Q: The target is a glyoxalase-related protein domain-containing protein from Pseudomonadota.

Target sequence: MTQPTLDTIKAQAKALRQALQARGTVVSHAQALELIARQHGARDWNTLHARLVQRNAPPELALGDRVTGRYLGQAYSGEIVGLSGQAGHRHVEIALDQPVDVVRFDSFSNWRHRLRGTLNQENRSHRRTSDGKPHLTVERA

Starting binder: SSEEEIERAAKQFLKEARRIARRASKGQAARARRSIRRRARPIARKAEAAGNEELERHFALVVLDLLDDIEDD

Structure prediction before any mutation:
């Protein structure tokens, strides 16, 4: 059995809420998270969240590490060339193997050769797009 | 067309917003972000009013990329 990720659990809670709403039962997002937590054997959401953060803690990033991920929806690969801060608030700078164009207008483009971000303990940026995705994700290659 | 006008405005906005981001010294990040968001709002409203979801989404990404380039205080 594959261990769930935080993103998977949040997706399950959203799906549960939608399914209950379709049957005439309205629950909040928080209530759905509590129900999903109990399905996974935790007493409450805070308990499940703590387990997932501990279990899904990625290997510690280091200068020179090869990394992959997404930036504003664009896949990238590169090398860590800057790293500072503490666990949970780690500042990273990544030199890209190939530049990414984060803007696709007909009349201009905006190429990035380096990415910068501040990462939580899951190696994801704290800021999110309107659809809930982190601006930057980082995984060791 | 209105889409061409919106793209022209977005291009001018990007030039000015990059200038704002470059000028922001330590301690000015919040002011720079507010200034960029304020200037972006009428363009975002025009894209929304035009009903062009792709243009609206792409402009939102321009704004997010600019804001990500400003270091926190």
């Amino acid at each position: 059995m594959t261990q769930p990720t935080l993103d998977t659990i949040k997706a399950q809670a959203k799906a549960l809420r939608q399914a209950l709403q379709a049957r005439g039962t309205v629950v909040s997002h928080a209530q759905a998270l509590e129900l999903i937590a109990r399905q996974h054997g935790a007493r409450d959401w805070n308990t499940l969240h703590a387990r997932l953060v501990q279990r899904n803690a990625p290997p510690e990033l280091a200068l020179g590490d090869r990394v992959t991920g997404r930036y504003l929806g664009q896949a990238y690969s590169g090398e860590i060339v800057g790293l500072s801060g503490q666990a949970g608030h780690r500042h990273v700078e990544i030199a890209l193997d190939q530049p990414v164009d984060v803007v696709r207008f007909d009349s201009f483009s905006n190429w990035r050769h380096r990415l910068r971000g501040t990462l939580n303990q899951e190696n994801r940026s704290h800021r999110r797009t309107s659809d809930g995705k982190p601006h930057l994700t980082v995984e060791r290659a | 067309s209105s889409e061409e006008e919106i793209e022209r405005a977005a291009k001018q906005f990007l030039k000015e917003a990059r200038r704002i981001a470059r000028r922001a010294s330590k301690g000015q990040a919040a002011r720079a972000r507010r200034s960029i968001r304020r200037r972006a709002r009428p363009i975002a409203r025009k894209a929304e009013a035009a009903g062009n979801e792709e243009l609206e989404r792409h402009f939102a990404l321009v704004v997010l990329d600019l804001l990500d380039d400003i270091e926190d205080d």

A: All structures and binding outcomes here are computed predictions, not measurements.

Q: If the binder carries p.Leu61Phe + p.Asp65Lys + p.Leu67Asp + p.Asp69Gln, does predicted binding get stronger?

A: No, it weakens, and the variant has no reliable placement. In the starting binder, Asp65 forms a salt bridge with target Arg112, and Asp69 with Arg112 and Arg116. Losing both acids and putting lysine near an arginine plausibly hurts, though no substitution is isolated.

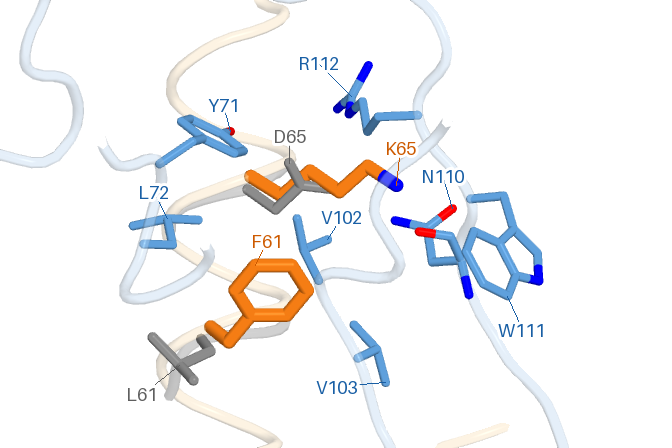
Binder p.Asp65Lys and p.Leu61Phe overlaid on the earlier pose near target Tyr71, Leu72 and Arg112, with old side chains gray, new ones orange and target residues blue. Only one of the repeated predictions is pictured each time, with dashes for its possible hydrogen bonds; some don't hold up in repeat predictions, and the text doesn't count them.

Q: Quick check on p.Leu61Gln: gain, loss or wash?

A: A predicted loss, with no dependable pose. Binder Leu61 only brushes target Leu72 and Val102, but those nonpolar neighbors may suit a polar amide poorly.

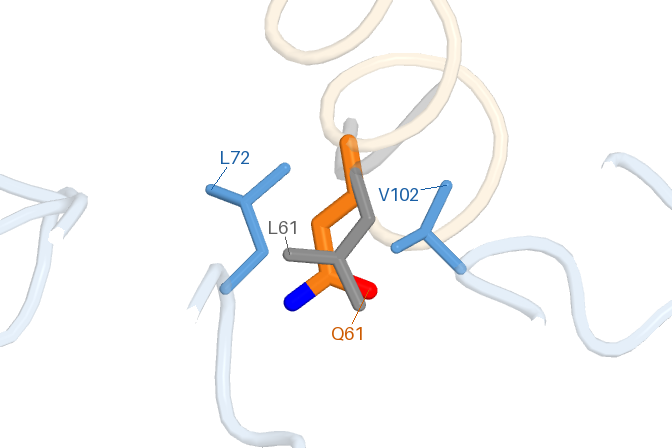
Binder p.Leu61Gln near target Leu72 and Val102.

Q: Does p.Lys11Glu + p.Arg33Glu + p.Leu64Met + p.Leu67Gly make a weaker binder?

A: Yes, it is predicted to be weaker, and its placement is uncertain. Beforehand, binder Lys11 rests against target Phe108, and Leu64 against Leu72 and His135. Glutamate at 33 should relieve repulsion from target Arg127, but disturbing that packing or putting glycine into a helix may outweigh it.

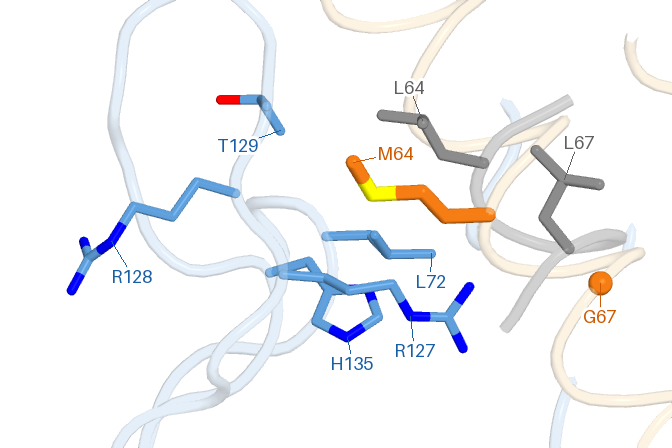
Binder p.Leu64Met and p.Leu67Gly near target Leu72 and His135.

Q: Could p.Glu4Arg + p.Leu14Phe + p.Arg57His + p.Asp72His cost some grip?

A: No, the predicted grip tightens, and this becomes the current lead. In the binder's first helix, Phe14 keeps leucine's contact with target Phe108 and adds Val103. In the third, His57 newly reaches target Thr129 and Ser130 and hydrogen-bonds to the Arg128 backbone. Binder position 72 gives up its salt bridge to target Arg127, and position 4 stays clear of the target. The pose also shifts, so credit cannot be assigned.

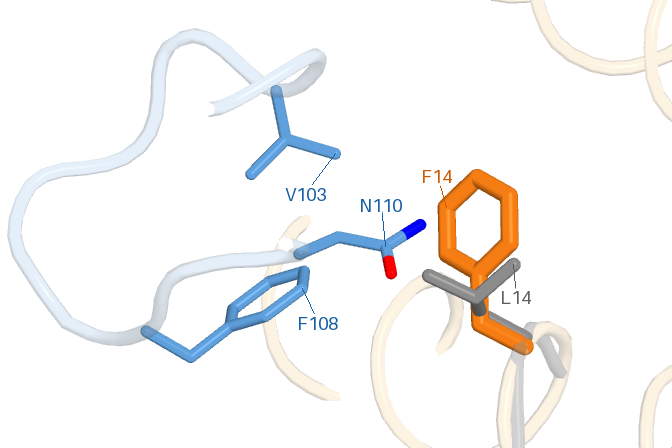
Binder p.Leu14Phe near target Val103, Phe108 and Asn110, with the old binder overlaid on the new pose.

Q: With p.Asp68Asn, would binding strengthen?

A: Yes, it is predicted to, making this the current lead. Binder position 68 trades a salt bridge with target Arg127 for a hydrogen bond to His135. The binder shifts, and its Glu7 and Lys11 gain hydrogen bonds to the backbone of target Asp106 and Ser107. The neutral amide may permit a better overall seating.

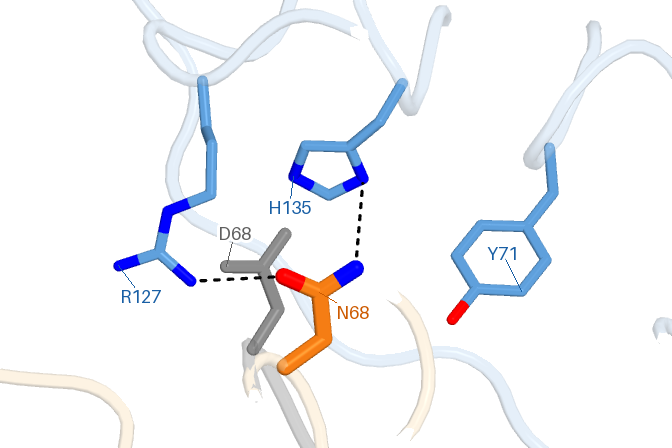
Binder p.Asp68Asn near target Tyr71, Arg127 and His135, with the old binder overlaid on the new pose.

Q: Is p.Glu7Asp + p.Val62Ala + p.Leu64Ala + p.Asp65Glu a gain, a loss or a wash?

A: A large predicted loss, without a credible pose. In the current lead, Val62 lies against target Phe105 and Phe108, and Leu64 against Leu72, Thr129 and His135. Alanines would probably leave gaps. The acid swaps preserve charge but change reach, possibly straining hydrogen bonds from binder Glu7 to target Ser107 and from Asp65 to Tyr71 and Asn110.

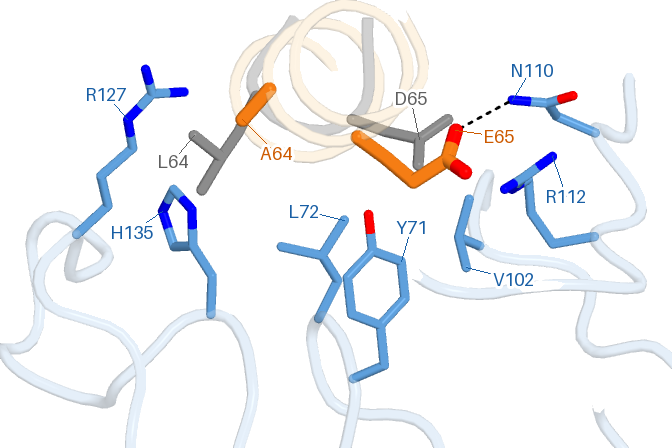
Binder p.Asp65Glu and p.Leu64Ala near target Tyr71, Leu72, Asn110 and Arg112.

Q: Does p.Asp73Asn weaken binding?

A: No, predicted binding is far stronger, and this is now the current lead. The binder's last residue goes from no stable contact to grazing target Arg116, too little to explain the gain. Nearby, binder Asn68 gains a hydrogen bond to the Arg116 backbone, and Glu71 pairs with target Arg127. Removing a charge may help this acidic end settle.

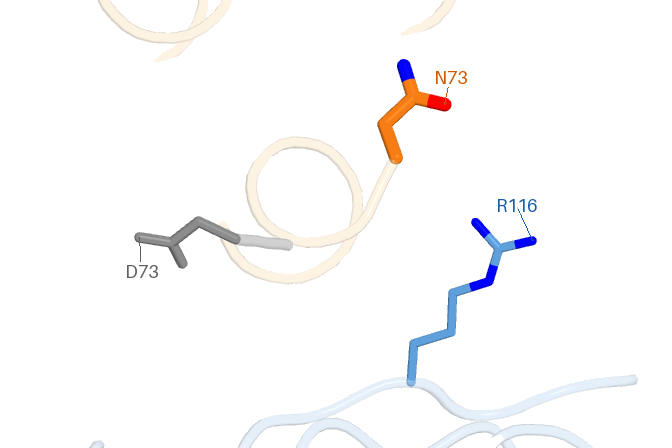
Binder p.Asp73Asn near target Arg116, with the old binder overlaid on the new pose.

Q: Might p.Phe14Ile loosen the hold?

A: Yes, the modelled hold loosens greatly. Binder Phe14 touches target Phe108 and Asn110, whereas isoleucine keeps only Phe108. Despite some new contacts elsewhere, binder Phe59 loses target Phe105, Leu61 loses Arg104, and Glu7 loses its bond to the Ser107 backbone. The ring may help seat both helices.

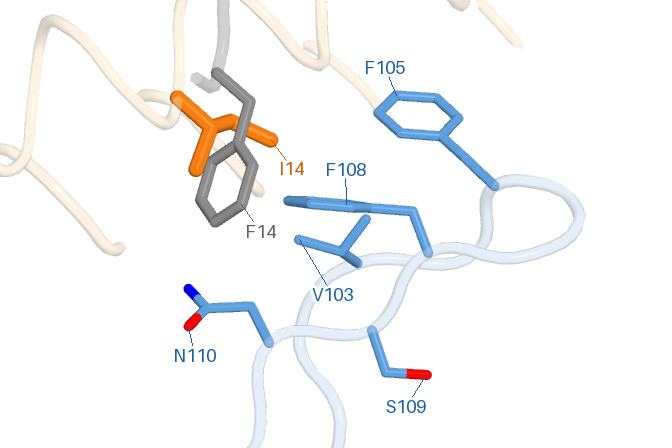
Binder p.Phe14Ile near target Phe108 and Asn110.

Q: If the binder carries p.Glu7Asp + p.His58Gln + p.Leu64Ala + p.Asp65Leu, does it bind more strongly?

A: No, predicted binding is far weaker, with no trustworthy placement. Leucine cannot replace binder Asp65's bonds to target Tyr71, Asn110 and Arg112, and His58's ring no longer lies against target Arg104 and Phe105. Positions 7 and 64 are shortened again, so the cause remains unresolved.

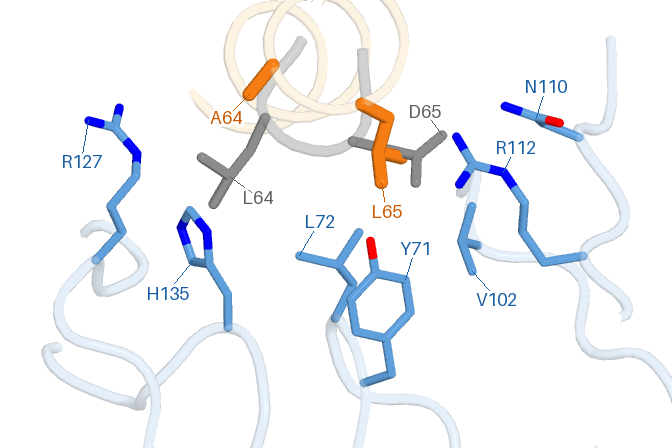
Binder p.Asp65Leu and p.Leu64Ala near target Tyr71, Leu72, Asn110 and Arg112.

Q: Gain, loss or wash for p.Glu7Arg + p.Ala10Phe + p.Phe14His + p.His72Glu?

A: A large predicted loss. Binder Arg7 gains a salt bridge to target Asp106 but drops the hydrogen bonds to Ser107. Phe10 touches the same two target phenylalanines as alanine, and His14 exchanges target Asn110 for Val103. Binder His72 by now hydrogen-bonds to target Arg116 and Thr118 and touches Gly117, whereas glutamate merely rests against Arg116. The lost hydrogen bonds may outweigh the new charge pair.

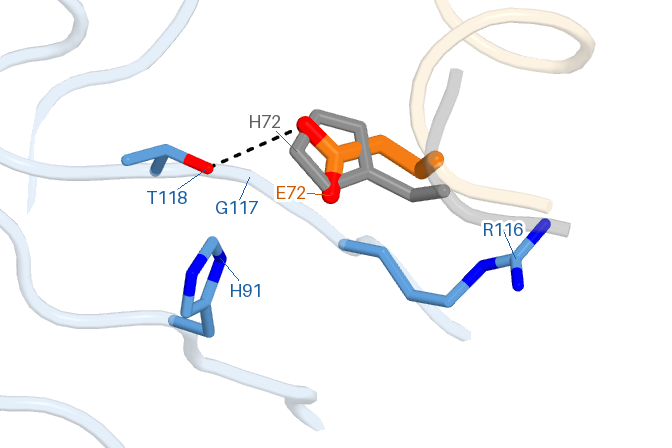
Binder p.His72Glu near target Arg116, Gly117 and Thr118.

Q: Is the binder weaker with p.Leu64Phe?

A: No, it is about equivalent in the predictions, so the current lead stays. The ring keeps target Leu72, Thr129 and His135 and adds Arg127 and Arg128, while binder Asn68 loses His135. There seems to be room for bulk here, without a clear reward.

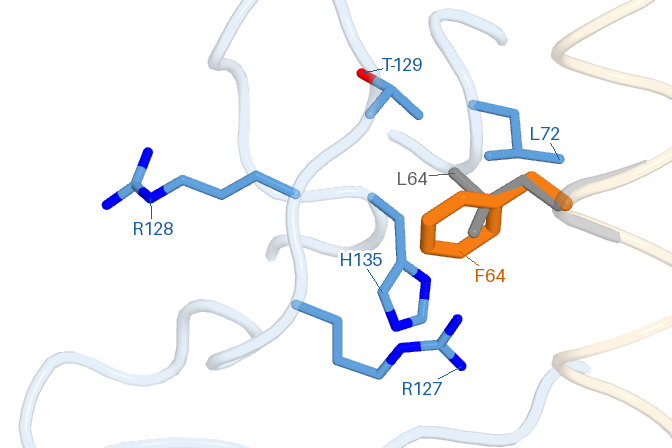
Binder p.Leu64Phe near target Leu72, Arg127, Thr129 and His135.

Q: Could p.Phe14Leu cost some grip?

A: Yes, the predicted grip loosens, though less than with isoleucine. Leucine still touches target Phe108 and Asn110, but binder Glu7, Phe59 and Leu61 lose the same contacts as in that variant. This suggests that the ring's size and shape matter beyond being nonpolar.

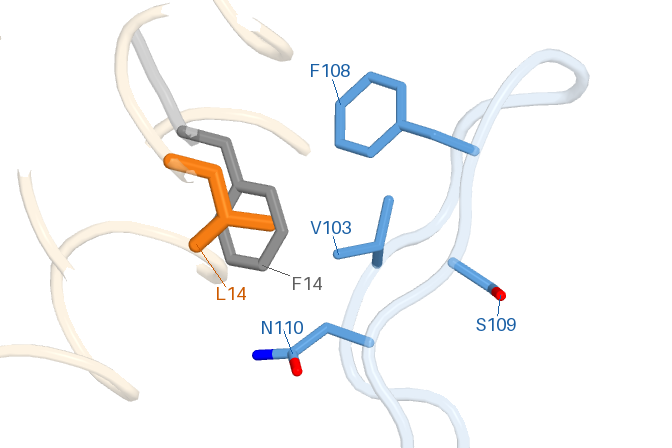
Binder p.Phe14Leu near target Phe108 and Asn110.

Q: Would p.Arg37Lys strengthen binding?

A: No, predicted binding stays about the same, and the substitution is not kept. Arg37, in the binder's second helix, sits near the like-charged target Arg127, while lysine makes no lasting contact. That repulsion apparently matters little.

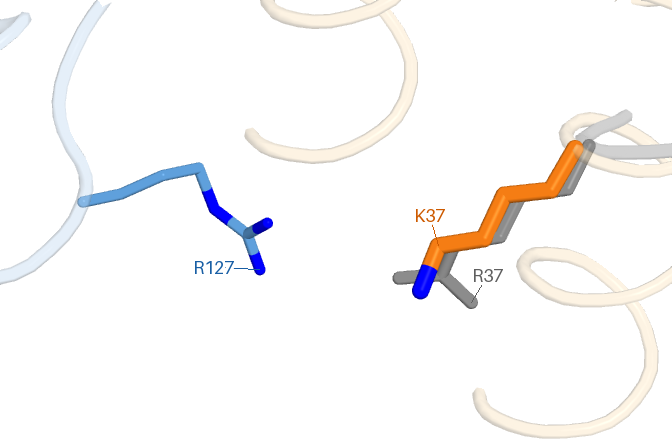
Binder p.Arg37Lys and target Arg127.

Q: And p.Gln28Asn + p.Ala60Glu + p.Leu64Phe: gain, loss or wash?

A: A predicted gain, and it becomes the current lead. Binder Glu60 hydrogen-bonds to the side chain and backbone of target Ser130, where alanine had no contact. Phe64 again spreads onto target Arg127 and Arg128, and Asn28, in a binder loop, stays off the interface. Since p.Leu64Phe alone is neutral, Glu60 is a plausible contributor, though it is never tested alone.

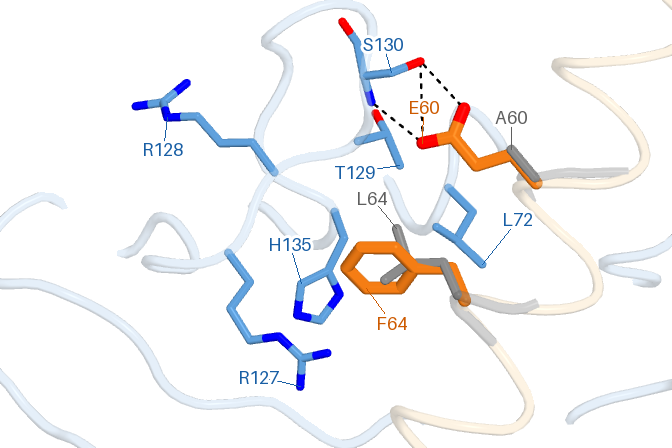
Binder p.Leu64Phe and p.Ala60Glu near target Arg127, Thr129, Ser130 and His135.

Q: Does p.Glu7Met + p.Phe14Leu + p.His58Ile + p.Val62Leu make a weaker binder?

A: Yes, far weaker in the predictions. Binder Met7 still touches target Phe105 but loses glutamate's hydrogen bonds to Asp106 and Ser107. Ile58 trades target Arg104 for Val103, and Leu62 leaves Phe105 and Phe108, contacting Val103 and Asn110. Leu14 is already unfavorable alone. Nonpolar character seems insufficient without the matching shape and polar partners.

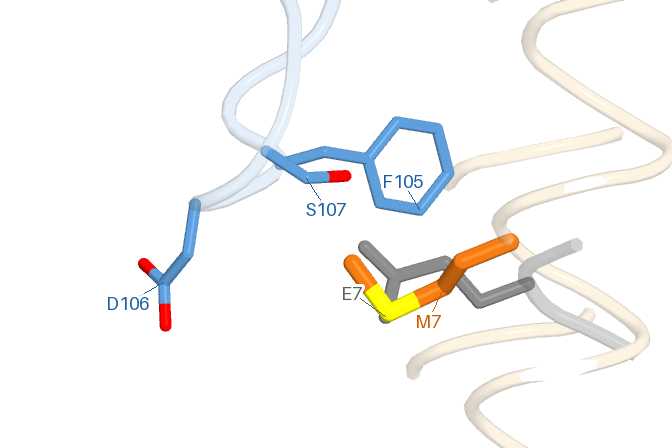
Binder p.Glu7Met near target Phe105, Asp106 and Ser107.

Q: Could p.Ala10Gly + p.Lys11Phe + p.Phe14Ala + p.Asp69Asn loosen the grip?

A: Yes, the predicted grip loosens greatly, and no convincing pose emerges. Binder Ala10, Lys11 and Phe14 all meet target Phe108 in the current lead, so this remakes that surface, while neutralizing Asp69 forfeits salt bridges to target Arg112 and Arg116. Either change could be responsible.

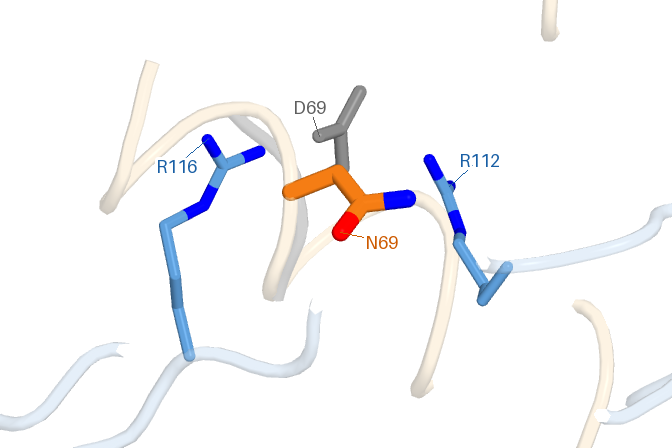
Binder p.Asp69Asn overlaid on the earlier pose near target Arg112 and Arg116.

Q: Which design is best overall?

A: The lead that adds p.Gln28Asn + p.Ala60Glu + p.Leu64Phe. It also carries p.Glu4Arg + p.Leu14Phe + p.Arg57His + p.Asp68Asn + p.Asp72His + p.Asp73Asn, and is predicted to bind far better than the start, with a confidently modelled interface.

Final binder: SSEREIERAAKQFFKEARRIARRASKGNAARARRSIRRRARPIARKAEAAGNEELEHHFELVVFDLLNDIEHN

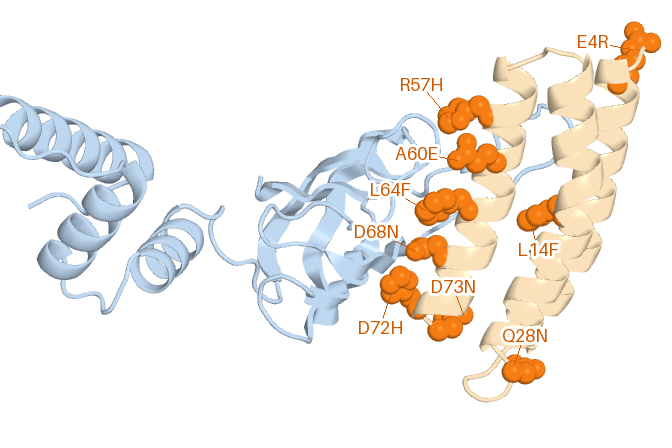
The final complex, with the target pale blue, the binder pale orange and side chains that differ from the start as orange spheres.

Q: What does this target want from a binder?

A: The predictions favor close nonpolar packing around target Phe105 and Phe108, supplied by binder Ala10, Phe14, Leu55, His58, Phe59 and Val62, with the clearest evidence for phenylalanine at 14. Beside target Leu72, they favor leucine at binder position 61 and accept leucine or phenylalanine at 64.

They also favor specific polar partners: binder Glu7 for target Asp106 and Ser107, Glu60 for Ser130, Asp65 for Tyr71, Asn110 and Arg112, Asp69 for Arg112 and Arg116, and His72 for Thr118. That evidence comes from combined substitutions, whereas asparagine over aspartate at binder positions 68 and 73 is supported individually.

The predictions argue against leucine or isoleucine at 14, glutamine at 61 and, less certainly, shrinking 62 and 64 or removing the acids at 7, 65 and 69. Acids appear useful where they meet a well-placed partner, rather than everywhere near the target's arginines.